The target is a gamma-glutamylcyclotransferase from spider mites (Tetranychidae), possibly one domain of the full protein. The site combines a helical face with neighboring strands and loops, and the binder is a nanobody.

Target sequence: MSQNTIRYFCYGSNLLSDRIHVRLKSATVISNGTLDDYKLTFSGYSKLWKGATANIIPHQGSKVIGVIWSITYKDLEQLNLQEDGYRLIAVNINVDQGEVIECITYVQTNEEIQRGKDILGSQDGIPSTVYKGVIIKGAVEHKLPESYIEMIKTFKAIENVDCELAHLV

Starting nanobody: EVQLVESGGGLVQPGGSLRLSCAASGRTFSDYNFGWFRQAPGQEREFVALILADNGFTDYSDSAKGRFTISRDNAKNTVYLQMNSLKPEDTGVYFCAAMKNSGGFEFYWGQGTQVTVSS

Co-folded model of the target and the binder:
Amino acid sequence: MSQNTIRYFCYGSNLLSDRIHVRLKSATVISNGTLDDYKLTFSGYSKLWKGATANIIPHQGSKVIGVIWSITYKDLEQLNLQEDGYRLIAVNINVDQGEVIECITYVQTNEEIQRGKDILGSQDGIPSTVYKGVIIKGAVEHKLPESYIEMIKTFKAIENVDCELAHLV
Amino acid sequence: EVQLVESGGGLVQPGGSLRLSCAASGRTFSDYNFGWFRQAPGQEREFVALILADNGFTDYSDSAKGRFTISRDNAKNTVYLQMNSLKPEDTGVYFCAAMKNSGGFEFYWGQGTQVTVSS
């Protein structure tokens, strides 16, 4: 299981198996998990998704729920190519029975956050309908808590007719 | 734009130790995550150890955990892998990799250094 693999916590489009396996062919689920004192937000801009993309920021009392994937070094290379505008950090993820798993994850750089403000202007922080739909579909697939999924659904979304990944939803 | 040169490999008896070095050239050493990987003949390259630029977080494969230690020295622009309690199955070419801590970039790889564990 953990022989030659790395633990990767995801909270965005890589929640959906059909999305993550596009580039990370060997990724397998270890567990759902919770990151305490972080808050899910949207910022930056993706030409692929035509809107802001998922980010997490420190926020006392909030939590982010997602999936821990086991990935190979080949997967990590591909993930790093996919995550333009993000940087790696290590986080402690709470899983069942009080266990904590240390994982890598991606957070947006300050430069990427500002770039989203510059590009999207009044639509800053708003994901596309397709991108939000992929996150929701992934959250449902992994049976994340209903209250968390309902919270995700409350984010505004930009309608997008030209997203190449619309077939995922 | 980082060049990586590994050194410190060699022949060692089972139970022995080696320290591998990975010298990185470049002014932005502190902006890189680094890893050690290894490849035995006829096998795929496999993960050994990772050290992140942020917080110095380290992680290890199951086969390395408890025996190997990755570290970095920013003053010398060098990453190390201390390998203790070496076993014949640790034999292979060991590669250093640099991963800029900003996505959208390929990994940079060294040419590798041979480690042979044999009695």
């Amino acid at each position: 299981m953990s022989q030659n693999t790395i633990r990767y916590f995801c909270y965005g489009s890589n929640l959906l198996s059909d999305r993550i396996h596009v580039r990370l062919k060997s990724a397998t689920v270890i567990s759902n998990g919770t990151l305490d004192d972080y808050k899910l937000t949207f910022s930056g801009y993706s030409k692929l998704w035509k809107g802001a993309t998922a980010n997490i920021i420190p926020h006392q009392g909030s939590k982010v729920i997602g999936v821990i994937w086991s990935i190979t070094y080949k997967d990590l290379e591909q993930l790093n190519l996919q995550e333009d505008g993000y940087r790696l950090i290590a986080v402690n993820i709470n899983v069942d029975q009080g266990e904590v798993i240390e994982c890598i994850t991606y957070v947006q750089t300050n430069e990427e956050i500002q770039r989203g403000k510059d590009i999207l202007g009044s639509q800053d922080g708003i994901p596309s309908t397709v991108y939000k739909g992929v996150i929701i579909k992934g959250a449902v697939e992994h049976k994340l808590p209903e209250s968390y999924i309902e919270m995700i659904k409350t984010f505004k979304a930009i309608e997008n007719v030209d997203c190449e990944l619309a077939h995922l939803v | 734009e980082v060049q990586l040169v590994e050194s410190g490999g060699g022949l060692v008896q089972p139970g022995g130790s080696l320290r591998l070095s990975c010298a990185a050239s470049g002014r932005t050493f502190s902006d890189y995550n680094f890893g050690w990987f290894r490849q035995a003949p006829g096998q795929e390259r496999e993960f050994v150890a990772l050290i992140l630029a942020d917080n110095g977080f380290t992680d290890y494969s199951d086969s390395a955990k408890g025996r190997f230690t990755i570290s970095r020295d920013n003053a010398k622009n060098t990453v190390y892998l201390q390998m203790n309690s070496l076993k014949p199955e640790d034999t292979g070419v060991y590669f250093c990799a640099a991963m800029k801590n900003s996505g959208g970039f390929e990994f940079y790889w060294g040419q590798g250094t041979q480690v042979t564990v044999s009695s």

Nothing here is measured: every structure and outcome is a prediction. Residues are numbered sequentially along each chain, not by an antibody scheme. Each candidate carries swaps in the template, the best nanobody so far.

## Candidate 1: G103L

G103, in the binder's CDR3, forms a backbone-to-backbone hydrogen bond with target Y86. Leucine is strongly disfavored by the calculation, and no reliable pose emerges. Such a close backbone approach may leave no room for a side chain.

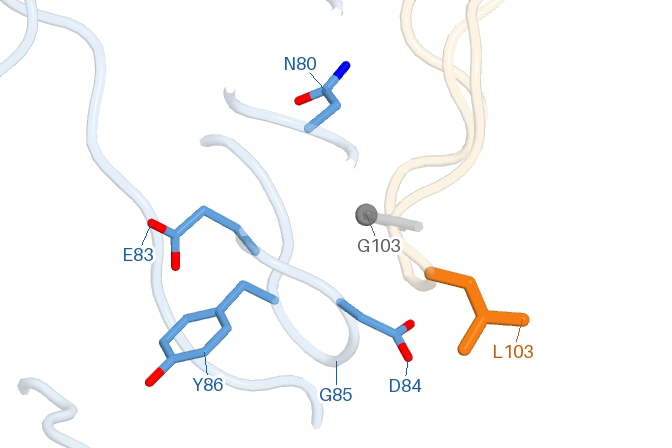
G103L near target N80, D84 and Y86, with the old side chain gray, the new one orange and target residues blue. The close-ups each come from a single predicted structure, whose polar contacts are dashed; the text goes by what most predictions agree on, which may be fewer bonds.

## Candidate 2: L52F

In CDR2, L52 rests against target L88, I89 and A90. Predicted affinity decreases sharply. Phenylalanine keeps these neighbors and reaches target I104, but binder N101 loses its hydrogen bond to the target's L88 backbone. The ring may be wedging the partners apart.

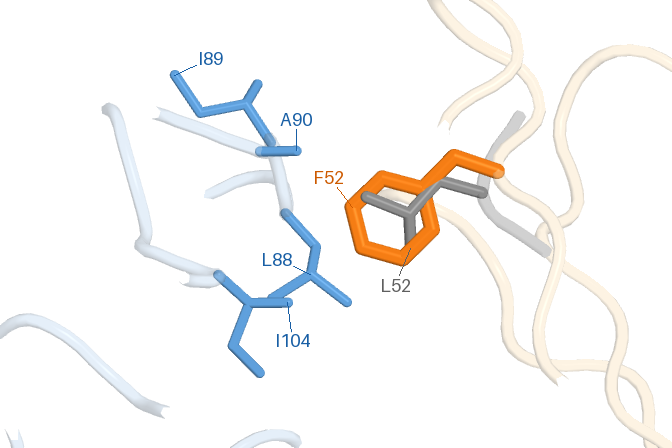
L52F beside target L88, I89, A90 and I104.

## Candidate 3: N33V+F57L+N101E+F107I

N33 grazes target L88, and F57 lies against target A90 and E102. N101 touches target R87 and bonds to the L88 backbone, while F107 covers target L76, E77 and N80. This is a much poorer predicted binder, with no dependable pose. Several contacts are disturbed at once, so no single swap can be blamed.

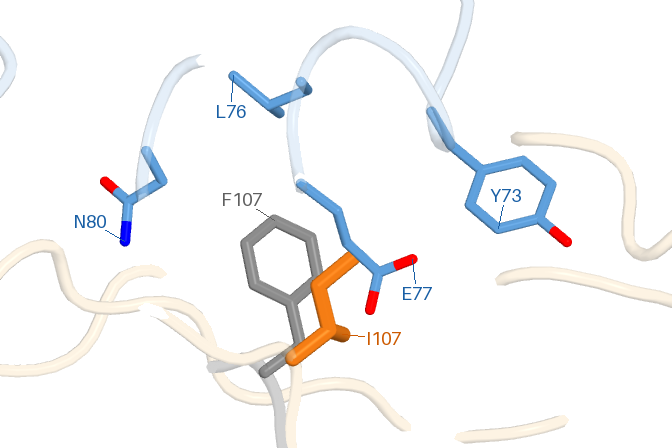
F107I, laid onto the template's pose, near target L76, E77 and N80.

## Candidate 4: F57Y+G104L

F57 contacts target A90 and E102, and G104 makes a backbone hydrogen bond with target N80. The pair is expected to hurt considerably. Tyrosine adds a hydrogen bond to target R7, but target N80 loses its contacts with binder positions 104, 105 and 107. Leucine plausibly distorts CDR3, although its effect is not isolated.

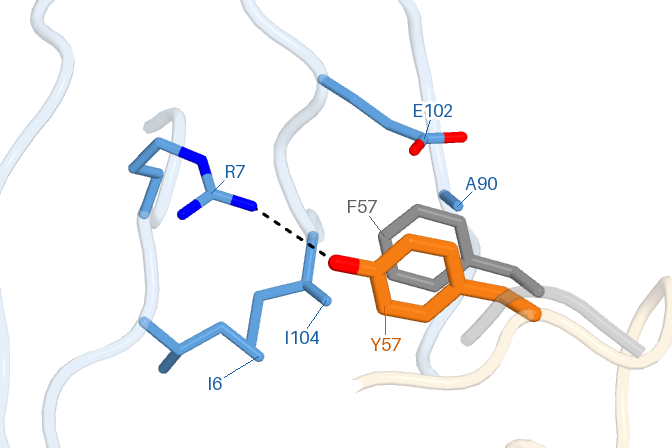
F57Y among target R7, A90, E102 and I104.

## Candidate 5: L52M

L52 sits on the target strand from L88 to A90. Predicted affinity decreases with methionine. The same residues are touched, so the contacts do not explain the loss; compact, branched leucine may simply fit better than either replacement.

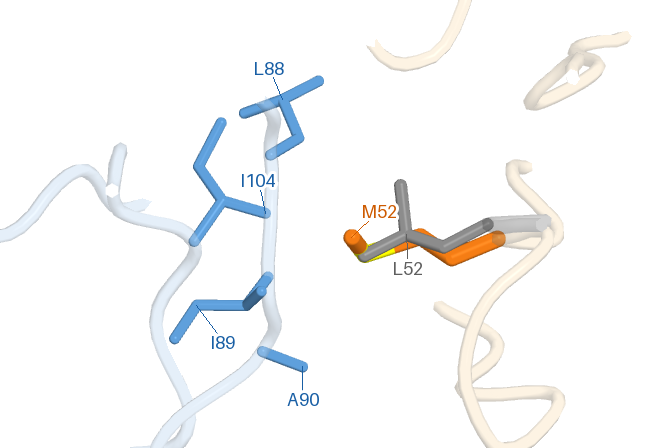
L52M against target L88, I89 and A90.

## Candidate 6: L50W+F57R

L50 only brushes target I104, while F57 leans on target A90 and E102. The calculation strongly disfavors the combination and finds no convincing pose. Tryptophan may be too bulky, or arginine a poor substitute for a packing ring.

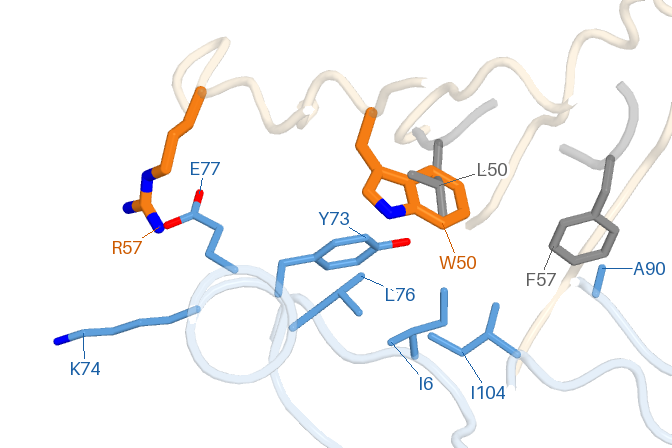
L50W+F57R with target I6, Y73, L76, A90 and I104.

## Candidate 7: D59E+G103N

D59 forms a salt bridge with target R7, and G103 pairs with the target's Y86 backbone. Predicted affinity decreases greatly, and the pose is uncertain. Glutamate preserves the charge, so suspicion falls on the lost glycine, as in candidate 1.

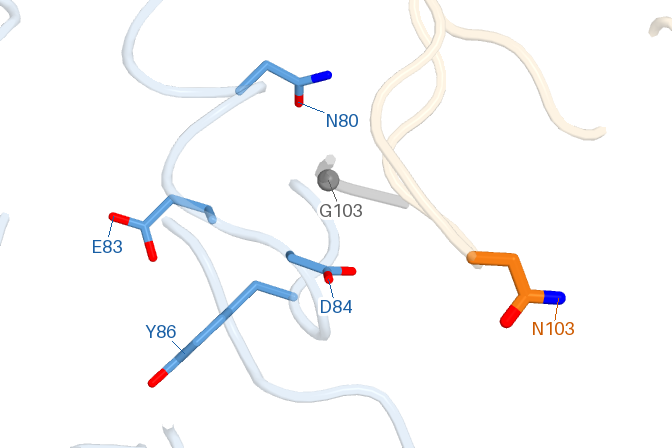
G103N, overlaid on the template's pose, near target N80, D84 and Y86.

## Candidate 8: N101D+S102L

N101 contacts target R87 and the L88 backbone, while S102 lightly touches target N80 and Y86. The result is a far poorer predicted binder without a trustworthy pose. Aspartate might seem to suit the nearby arginine, but it cannot donate a hydrogen bond as asparagine does. Leucine may also crowd the loop.

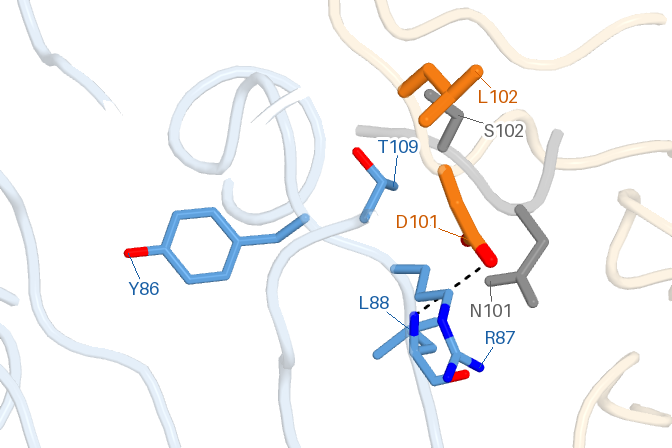
N101D+S102L near target Y86, R87, L88 and T109.

## Candidate 9: G104D

The backbone of G104 bonds to that of target N80. Aspartate is expected to hurt badly, and no firm pose is found. The loop probably needs glycine's small size or flexibility, and nearby target D84 could repel the added charge.

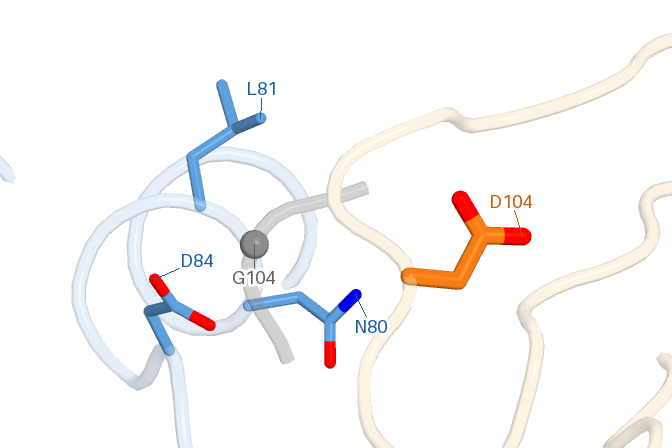
G104D, placed on the template's pose, near target N80, L81 and D84.

## Candidate 10: D59S

D59 is the salt-bridge partner of target R7. Predicted affinity increases, and this candidate becomes the template. Serine only skims target E102, but binder D62 takes over the bridge to R7 and binder S63 gains hydrogen bonds to target N4. These new partnerships seem to more than repay the lost one.

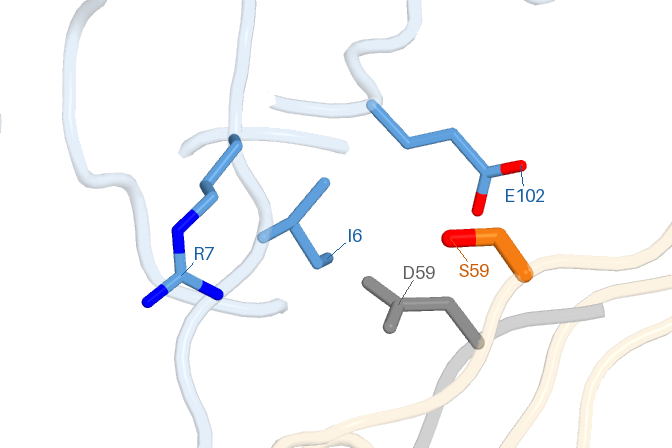
D59S near target I6, R7 and E102.

## Candidate 11: S102M

S102 makes only glancing contact with target N80 and Y86. Methionine is heavily disfavored by the calculation. It reaches target T109, but the backbone of binder F105 loses its bond to target N80, suggesting that the longer side chain displaces the loop.

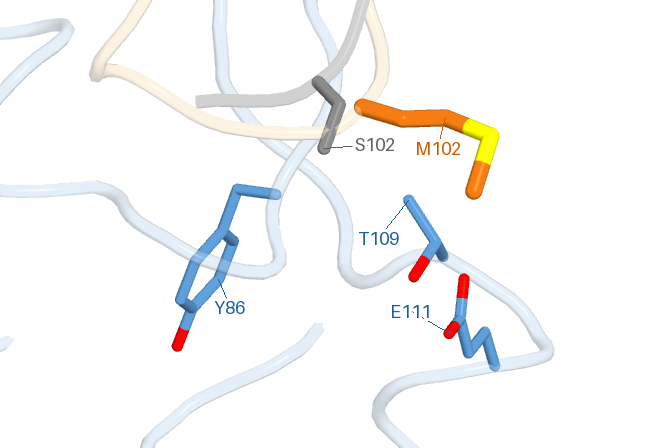
S102M near target Y86, T109 and E111.

## Candidate 12: T58R+G104S+F105T+F107L

T58 grazes target E102. G104 and F105 bond through their backbones to target N80, and F107 covers target L76, E77 and N80. Predicted affinity decreases steeply. Arginine finds no steady partner, and although threonine contacts target N80 and L81, position 104 loses its bond and L107 barely reaches target E77. Weakened CDR3 anchoring is a likely cause, so the S59 template stays.

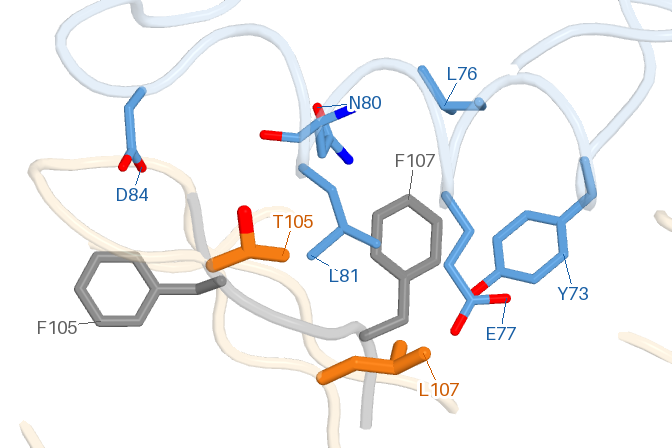
F105T+F107L along target L76, E77, N80 and L81.

## Candidate 13: L50F+G56S+S59D+F105S

L50 and S59 just brush target I104 and E102 respectively, G56 has no steady contact, and the F105 backbone bonds to target N80. This is a better predicted binder and the new template, with position 59 back to aspartate.

The pose shifts. F50 nestles against target I6, Y73 and L76, and binder F57 gains target I6 and I104. S105 keeps the backbone bond, while S56 and D59 touch the target only lightly. Fuller hydrophobic packing may explain the gain, but the four swaps share the credit.

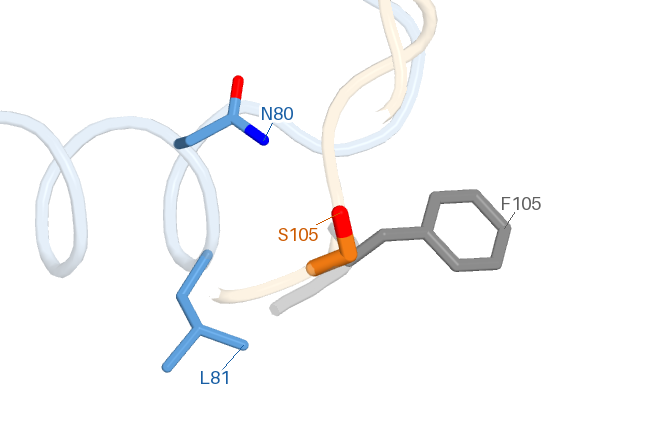
F105S beside target N80 and L81.

## Candidate 14: S102N+F107L

In the shifted pose, S102 pairs with the backbone of target G85, while F107 lies on target E77 and bonds to it through its own backbone. The swaps are expected to hurt. Both bonds disappear, as does that from binder S105 to target N80. N102 merely grazes several residues, and L107 still touches target E77. Either swap could be loosening the loop.

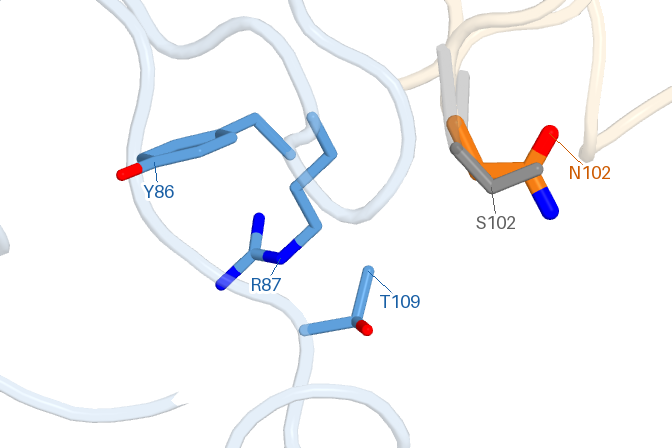
S102N near target Y86, R87 and T109.

## Candidate 15: M99L+E106M

M99 contacts target L76 and N80. E106 lies against target E77 and L81, bringing two negative charges together. The calculation favors this pair, which is carried forward. Both new residues keep the same neighbors. Methionine probably relieves the repulsion while suiting target L81, though leucine may contribute too.

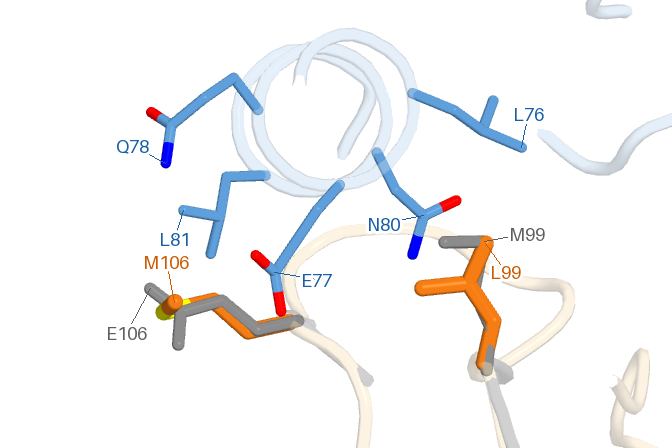
M99L+E106M against target L76, E77, N80 and L81.

## Candidate 16: L99W

L99 sits against target L76 and N80. Tryptophan gives a poorer predicted binder. It contacts target L88 instead, and binder F50 moves from target Y73 and L76 toward I6 and I104. The large ring appears to upset packing on the helix.

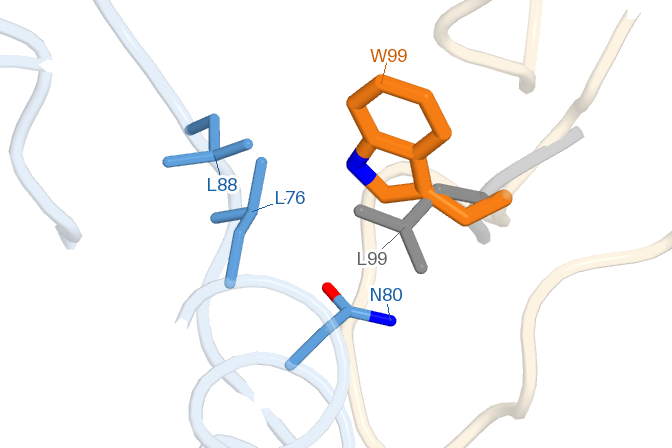
L99W near target L76, N80 and L88.

## What the target wants

The best design is candidate 15, which differs from the start by L50F+G56S+M99L+F105S+E106M. It is a far better predicted binder, with a confidently modelled interface.

Final nanobody: EVQLVESGGGLVQPGGSLRLSCAASGRTFSDYNFGWFRQAPGQEREFVAFILADNSFTDYSDSAKGRFTISRDNAKNTVYLQMNSLKPEDTGVYFCAALKNSGGSMFYWGQGTQVTVSS

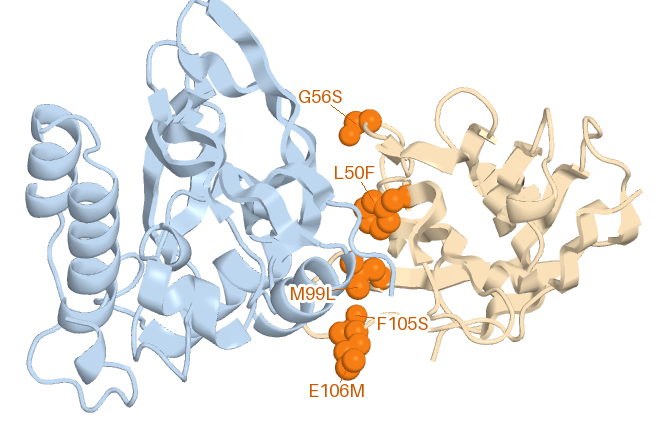
The final complex, with the target pale blue, the binder pale orange and side chains that differ from the start as orange spheres.

The predictions favor a CDR3 that grips largely through its backbone, bonding to target N80, G85 and Y86. They favor keeping glycine at binder positions 103 and 104, small serine at 102, and asparagine at 101 for its bond to target L88. Position 105 can hold its backbone bond without a large side chain.

Around this loop, the calculation prefers well-fitted hydrophobic residues. Binder F37, F47 and F50 gather on target Y73, L52 and F57 cover the strands, and L99, M106 and F107 line the helix from target L76 to L81. The salt bridge from binder position 59 appears dispensable. The predictions argue against extra bulk at binder positions 52, 99 and 102 to 104 and, less directly, against a negative charge facing target E77.